The binder covers a helical stretch and neighboring loops on a bacterial phosphotransferase system EIIB domain protein, a surface that mixes hydrophobic and polar side chains. The binder is a nanobody, numbered here sequentially along its chain. All structures and outcomes come from prediction, with each substitution judged by its modelled interface and nothing measured.

Target: MKKIILLCIHGMSAHLIAQKLQEALPETEIISMGIEQLAINDEISQILLAPQIRYCENELKNTYPNILIQVISMDNYASMDVMGIIEECKI

Starting nanobody: QVQLQESGGGLVQAGGSLRLSCVASGRSVSTDVMVWFRQAPGKERKFVAAIGNGETSYAESVKGRFTISRDNAKNTVHLQMNSLKPEDTAVYYCHSSNLATLEFYWGKGTQVTVSS

Computed backbone of the complex, before any changes:
């Protein structure tokens, strides 16, 4: 089973986006968490970054080179455009 | 076990400048992502600027006015704040993130007040 982390600082919008992504991707486990609760295991294939934490992008790529790190655009995040997120983050 | 101590805040007129410093103790933060956040009264903490492994990032509202820098020999991060505006008024917090060890620390904050 494919596992994807939606990483954010915190807030209800990240939780709601994770729920909508999960509904659109029933064969994939979508896990939302705050940056300070980040937990990585071998099952994690991708991390989606909320735009508010894009400052972590390069260091996460350096630290976890085998995990696909993608930043969600502000437009798709703010509008909760699940299909746009799937396309832009190549899920 | 990292402690972060901010300094350099104060009262300044609009158009003025301030330089904030954040000194880390307990271990080297040279491999950390060092971040400045700010929190205006009644609002959530907002990202201001970050410096990682030689790379910097800025909130759109501060680009061209603020500069983040680090001095690893002194275990210190700075935020040079120029052309200050009343909307820059906030408590400024230093934050360290070590993404390899997943350790995160906050400073106690320093008040910046910009009068018109």
């Amino acid at each position: 089973m494919k596992k994807i982390i939606l990483l954010c600082i915190h807030g209800m919008s990240a939780h709601l986006i994770a729920q909508k992504l999960q509904e659109a991707l029933p064969e994939t486990e979508i896990i939302s968490m705050g940056i300070e609760q980040l937990a990585i295991n071998d099952e994690i294939s991708q991390i989606l970054l909320a735009p508010q934490i894009r400052y972590c992008e390069n260091e996460l790529k350096n630290t976890y080179p085998n995990i696909l790190i993608q930043v969600i655009s502000m437009d798709n995040y703010a509008s909760m455009d699940v299909m746009g997120i799937i396309e832009e983050c190549k899920i | 076990q990292v402690q972060l101590q901010e300094s350099g805040g104060g009262l300044v007129q609009a158009g003025g400048s301030l330089r904030l410093s954040c000194v880390a103790s307990g271990r080297s933060v040279s491999t950390d992502v060092m971040v400045w956040f700010r929190q205006a009264p009644g609002k959530e903490r907002k990202f201001v600027a970050a410096i990682g492994n030689g790379e910097t990032s800025y909130a759109e509202s501060v680009k061209g006015r603020f500069t983040i820098s680090r001095d690893n020999a002194k275990n210190t991060v700075h935020l040079q704040m120029n052309s200050l505006k009343p909307e820059d008024t906030a408590v400024y917090y230093c934050h360290s993130s070590n993404l390899a060890t997943l350790e995160f620390y906050w400073g106690k904050g320093t008040q910046v007040t910009v009068s018109s």

What does N53G do in CDR2 of the starting design? Computed binding goes up, and this design becomes the current lead. Both Asn53 and Gly53 make a backbone hydrogen bond with the target's Glu59, so the contacts do not explain the gain. Glycine may simply accommodate the loop's shape more easily.

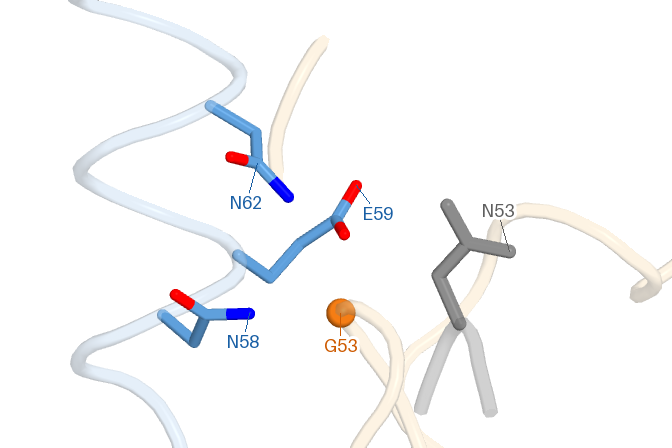
N53G near the target's Asn58, Glu59 and Asn62, with the old side chain gray, the new one orange and target residues blue. Dashes in these pictures mark polar contacts in a single prediction; the text goes by what most predictions agree on, which may be fewer bonds.

How does S57I, also in CDR2, fare? It is strongly disfavored by the calculation and is dropped. Ser57 only grazes the target's Tyr55, and with isoleucine no reliable binding arrangement emerges. A side chain that branches so close to the backbone may fit poorly here.

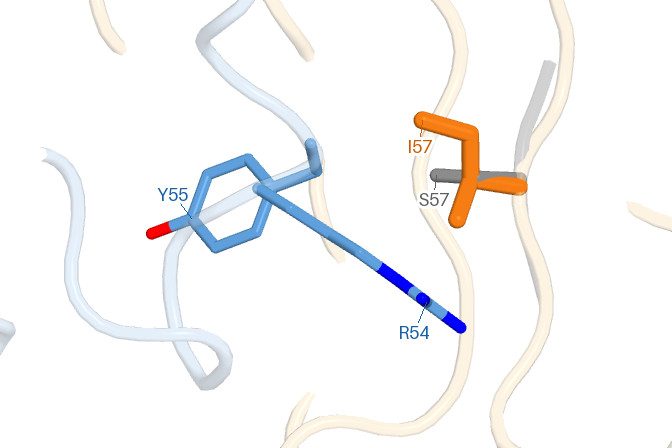
S57I beside the target's Arg54 and Tyr55.

What happens with V35L in CDR1? Computed binding goes down sharply, so valine stays. Val35 rests against the target's Tyr55, whereas the leucine design cannot be placed with confidence. The space beside that ring is probably too tight for a longer side chain.

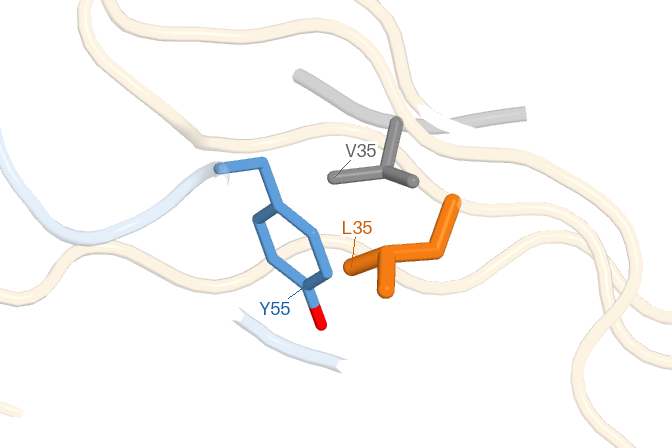
V35L with the target's Tyr55.

What is the effect of L99G in CDR3? It is computed to be very unfavorable and is set aside. Leu99 lies against the target's Cys56, Glu59 and Leu60 and forms a backbone hydrogen bond with Tyr64. Glycine leaves the complex uncertain, presumably because it has no side chain to fill this largely hydrophobic patch.

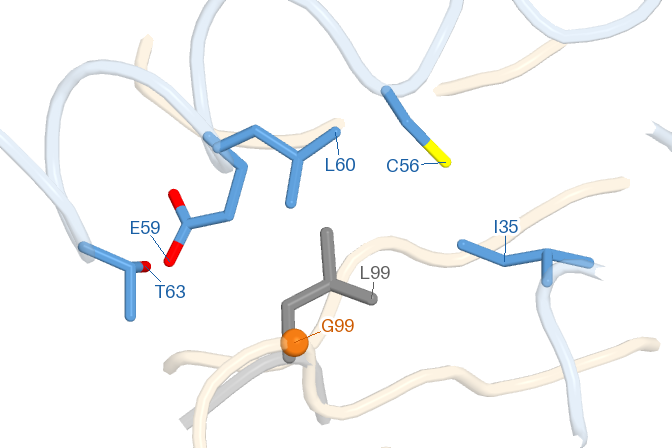
L99G, overlaid on the earlier pose, with the target's Ile35, Cys56, Glu59, Leu60 and Thr63.

And F104R, further along CDR3? The calculation disfavors it heavily, and the current lead stands. Phe104 covers the target's Ile35 and Glu36, while the arginine design finds no dependable placement. Arginine could in principle pair with the glutamate, but a flat nonpolar ring seems to matter more.

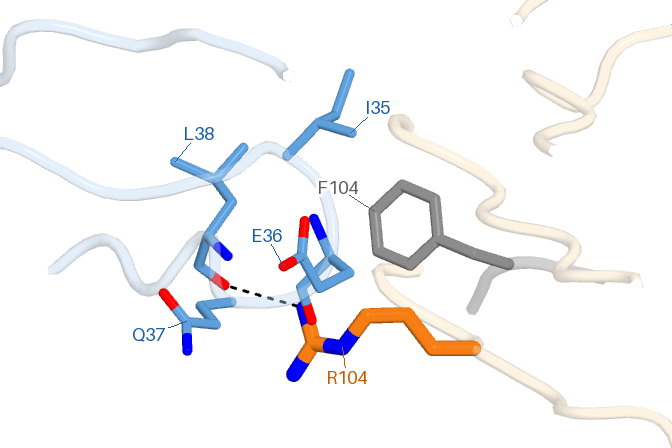
F104R near the target's Ile35, Glu36, Gln37 and Leu38.

What comes of S57Y in CDR2? Computed binding goes up, and the substitution joins N53G in the current lead. Where serine hardly reaches the target's Tyr55, the binder's Tyr57 settles against Arg54 and Tyr55 and hydrogen-bonds to the backbone of Asn58. Tyrosine is larger than the isoleucine tried earlier, so shape and a polar tip probably count for more than size alone.

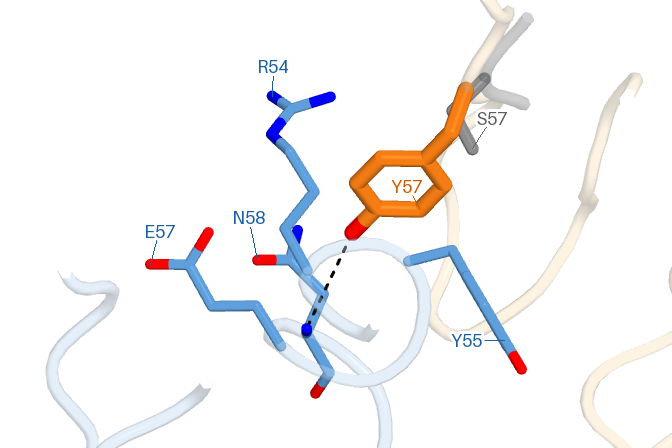
S57Y with the target's Arg54, Tyr55, Glu57 and Asn58.

How does the design respond to L99F in CDR3? The substitution is computed to be favorable and is carried forward. Phe99 keeps leucine's contacts with the target's Cys56, Glu59 and Leu60, along with the backbone hydrogen bond to Tyr64, and adds Ile35, Leu38 and Thr63. The ring appears to fill the space between the target's helix and loop more completely.

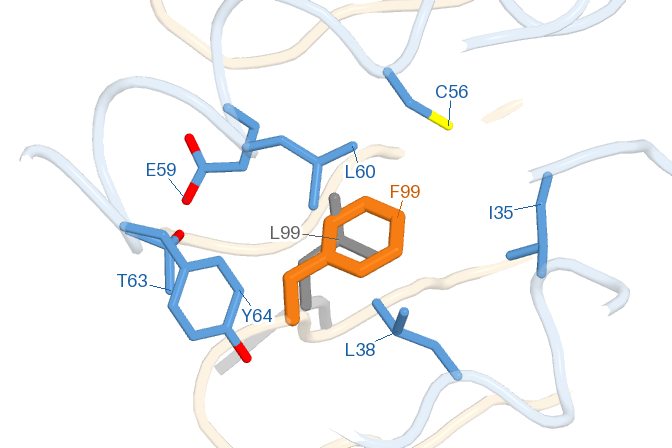
L99F among the target's Ile35, Leu38, Cys56, Glu59, Leu60, Thr63 and Tyr64.

What follows from L102G in CDR3? Computed binding goes down steeply, and leucine is retained. Leu102 leans on the target's Leu38, but glycine makes no lasting contact. The binder also loses the backbone hydrogen bonds from Gly53 to the target's Glu59 and from Phe99 to Tyr64, and its Glu55 no longer packs against Asn58. This suggests that one hydrophobic contact helps steady the wider interface.

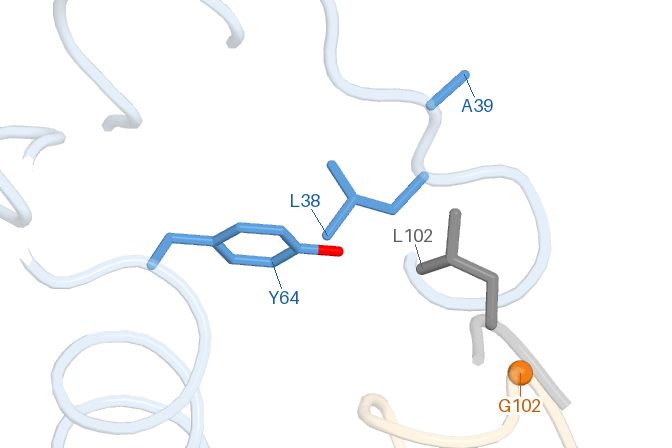
L102G near the target's Leu38, Ala39 and Tyr64.

What about L102I at the same position? It is disfavored by the calculation and is not kept. Isoleucine touches the target's Leu38 just as leucine does, so the contacts offer no clear reason. Its different branching may make the fit less snug.

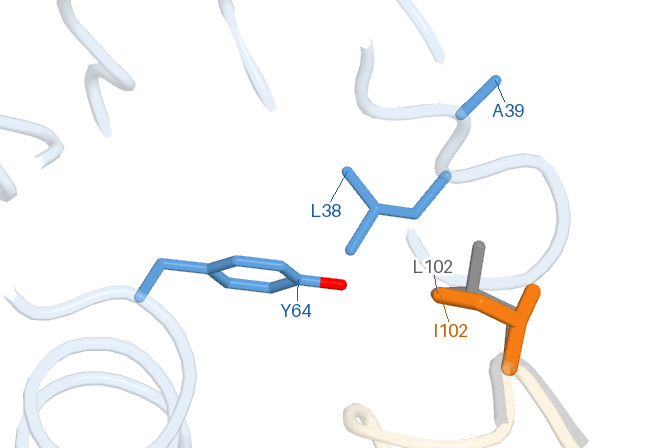
L102I near the target's Leu38, Ala39 and Tyr64.

Where does V33L in CDR1 take the design? Computed binding goes up, and the current lead now carries N53G+S57Y+L99F+V33L. Val33 contacts the target's Tyr55 and Glu59, and leucine extends that reach to Cys56. The binder's Tyr57 also gains a hydrogen bond to the target's Asn58. Unlike binder position 35, this site seems to have room for an extra carbon.

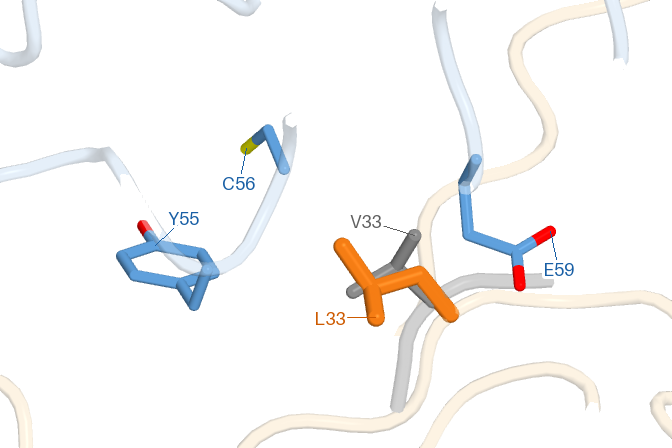
V33L with the target's Tyr55, Cys56 and Glu59.

How does L102V in CDR3 compare? It is computed to be unfavorable, leaving the current lead in place. Valine only brushes the target's Leu38, which leucine packs against. It is probably too short to span the gap.

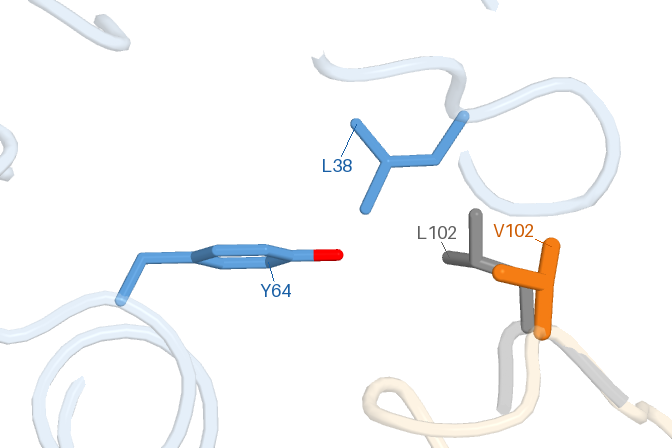
L102V beside the target's Leu38 and Tyr64.

What does F99T do in CDR3? The calculation strongly disfavors it, so phenylalanine remains. Phe99 spans the target from Ile35 and Leu38 across to the helix, while the threonine design has no trustworthy modelled position. As with glycine, a small residue likely leaves the patch unfilled, and threonine's hydroxyl is a poor match for nonpolar neighbors.

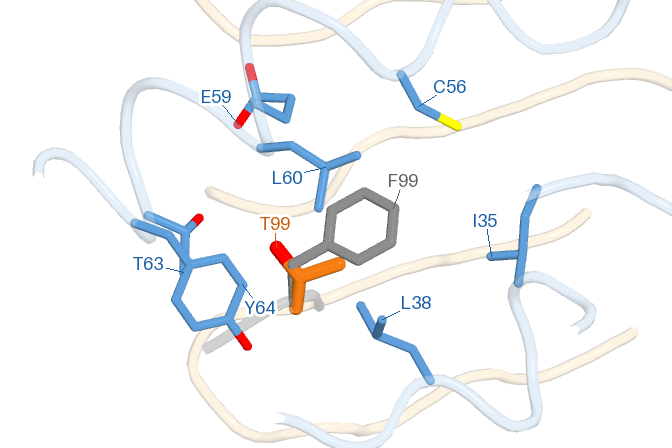
F99T, overlaid on the earlier pose, with the target's Ile35, Leu38, Cys56, Glu59, Leu60, Thr63 and Tyr64.

What happens with F99L, which restores the starting residue? Computed binding goes down, and the reversal is discarded. Leucine holds on to the target's Glu59 and Leu60 and the backbone hydrogen bond with Tyr64, but gives up Ile35, Leu38, Cys56 and Thr63. The ring's broader coverage thus appears to matter with Leu33 present too.

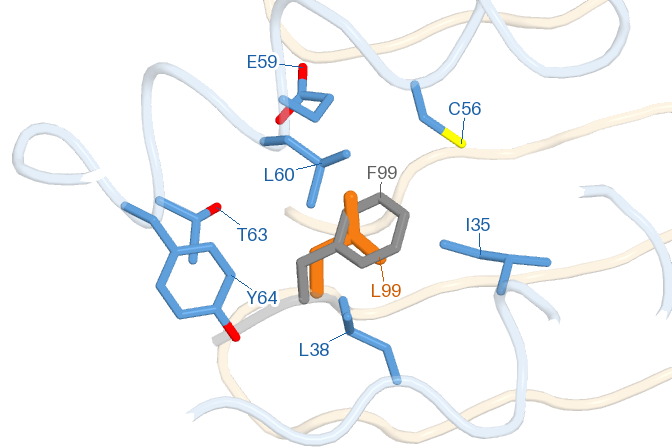
F99L among the target's Ile35, Leu38, Cys56, Glu59, Leu60, Thr63 and Tyr64.

How does L33H in CDR1 turn out? It is computed to be highly unfavorable and is not adopted. Histidine still lies against the target's Tyr55 and Glu59 and adds hydrogen bonds to Glu59 and the Tyr55 backbone, but it loses Cys56. Elsewhere, the binder's Phe47 picks up the target's Gln52, and Phe99 gains a backbone hydrogen bond with Glu59.

Meanwhile CDR2 loosens: Gly53 loses its bond to the target's Glu59, and the binder's Glu55 and Tyr57 lose their packing and hydrogen bond, respectively, with Asn58. The polar ring seems to shift the interface at a cost that its new hydrogen bonds do not repay.

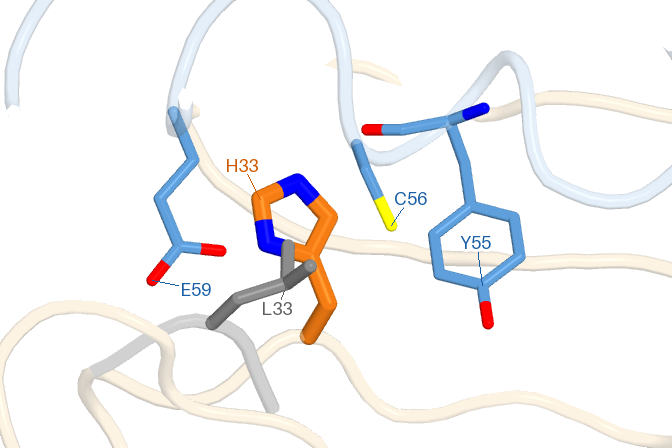
L33H with the target's Tyr55, Cys56 and Glu59.

What is the result of E55V in CDR2? Computed binding is essentially unchanged, and the current lead keeps glutamate. The binder's Glu55 packs against the target's Asn58 and hydrogen-bonds to it, whereas valine scarcely meets it. The binder's Tyr57 also moves its hydrogen bond to the backbone of Asn58. The glutamate's contacts apparently contribute little overall.

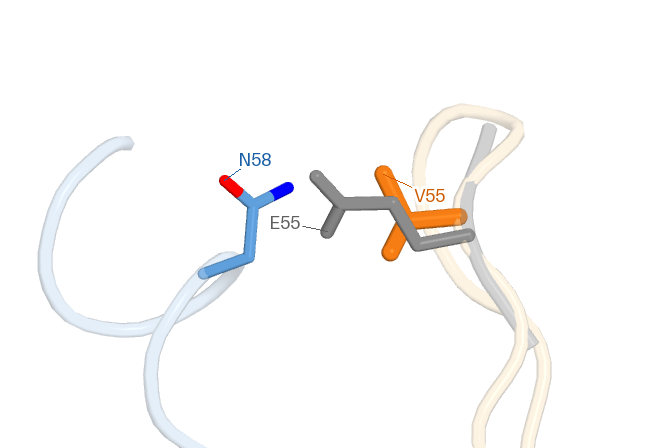
E55V beside the target's Asn58.

How does F104Q in CDR3 perform? Computed binding goes down by a wide margin, and phenylalanine stays. Glutamine still touches the target's Glu36 but trades packing on Ile35 for a hydrogen bond to its backbone, and the binder's His95 loses its hydrogen bond to Glu36. Together with the arginine result, this points to a need for nonpolar coverage here.

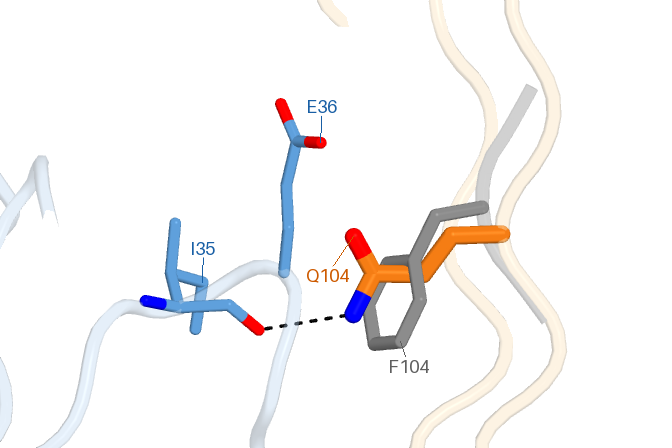
F104Q with the target's Ile35 and Glu36.

And L102F in CDR3? It is disfavored by the calculation, so leucine is kept. Phenylalanine retains the contact with the target's Leu38 and adds Ala39 and Ile40. These wider contacts do not account for the decline, though the ring may sit less comfortably than leucine.

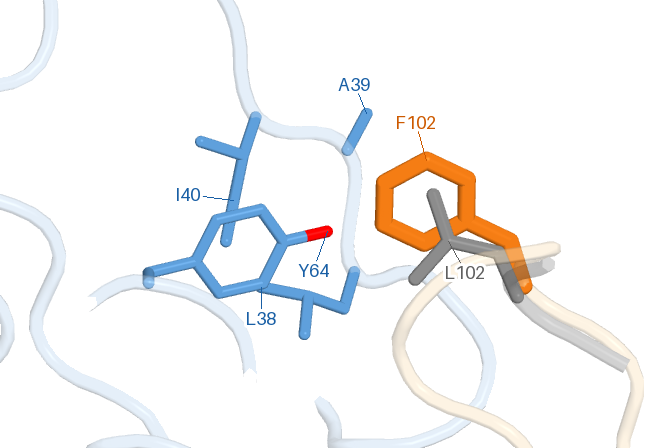
L102F near the target's Leu38, Ala39, Ile40 and Tyr64.

The best design overall carries V33L+N53G+S57Y+L99F. Its computed binding is far above that of the starting nanobody, and its interface is predicted with confidence.

Final nanobody: QVQLQESGGGLVQAGGSLRLSCVASGRSVSTDLMVWFRQAPGKERKFVAAIGGGETYYAESVKGRFTISRDNAKNTVHLQMNSLKPEDTAVYYCHSSNFATLEFYWGKGTQVTVSS

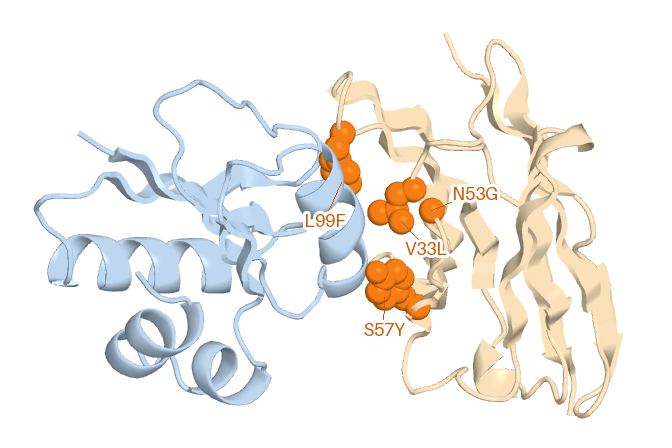
The whole final complex, with the target pale blue, the binder pale orange and side chains that differ from the start as orange spheres.

The predictions favor a binder that surrounds the target's Tyr55 and fills the adjoining patch between helix and loop. Around that tyrosine, they favor leucine at binder position 33, compact valine at 35 and tyrosine at 57, with Phe47 and Ala50 completing the packing. In CDR3, they favor phenylalanine at 99 to bridge the target's Ile35 and Leu38 to the helix, leucine at 102 against Leu38, and phenylalanine at 104 over Ile35 and Glu36.

Glycine is preferred to asparagine at binder position 53, where the backbone bonds to the target's Glu59, while position 55 accepts glutamate or valine. The binder's His95 and Trp106 hydrogen-bond to the target's Glu36, though neither was varied. The calculations argue against small residues at binder positions 99 and 102, polar or charged replacements at 33 and 104, leucine at 35 and isoleucine at 57. Even among hydrophobic residues shape matters, and extra contacts or hydrogen bonds do not by themselves raise computed binding.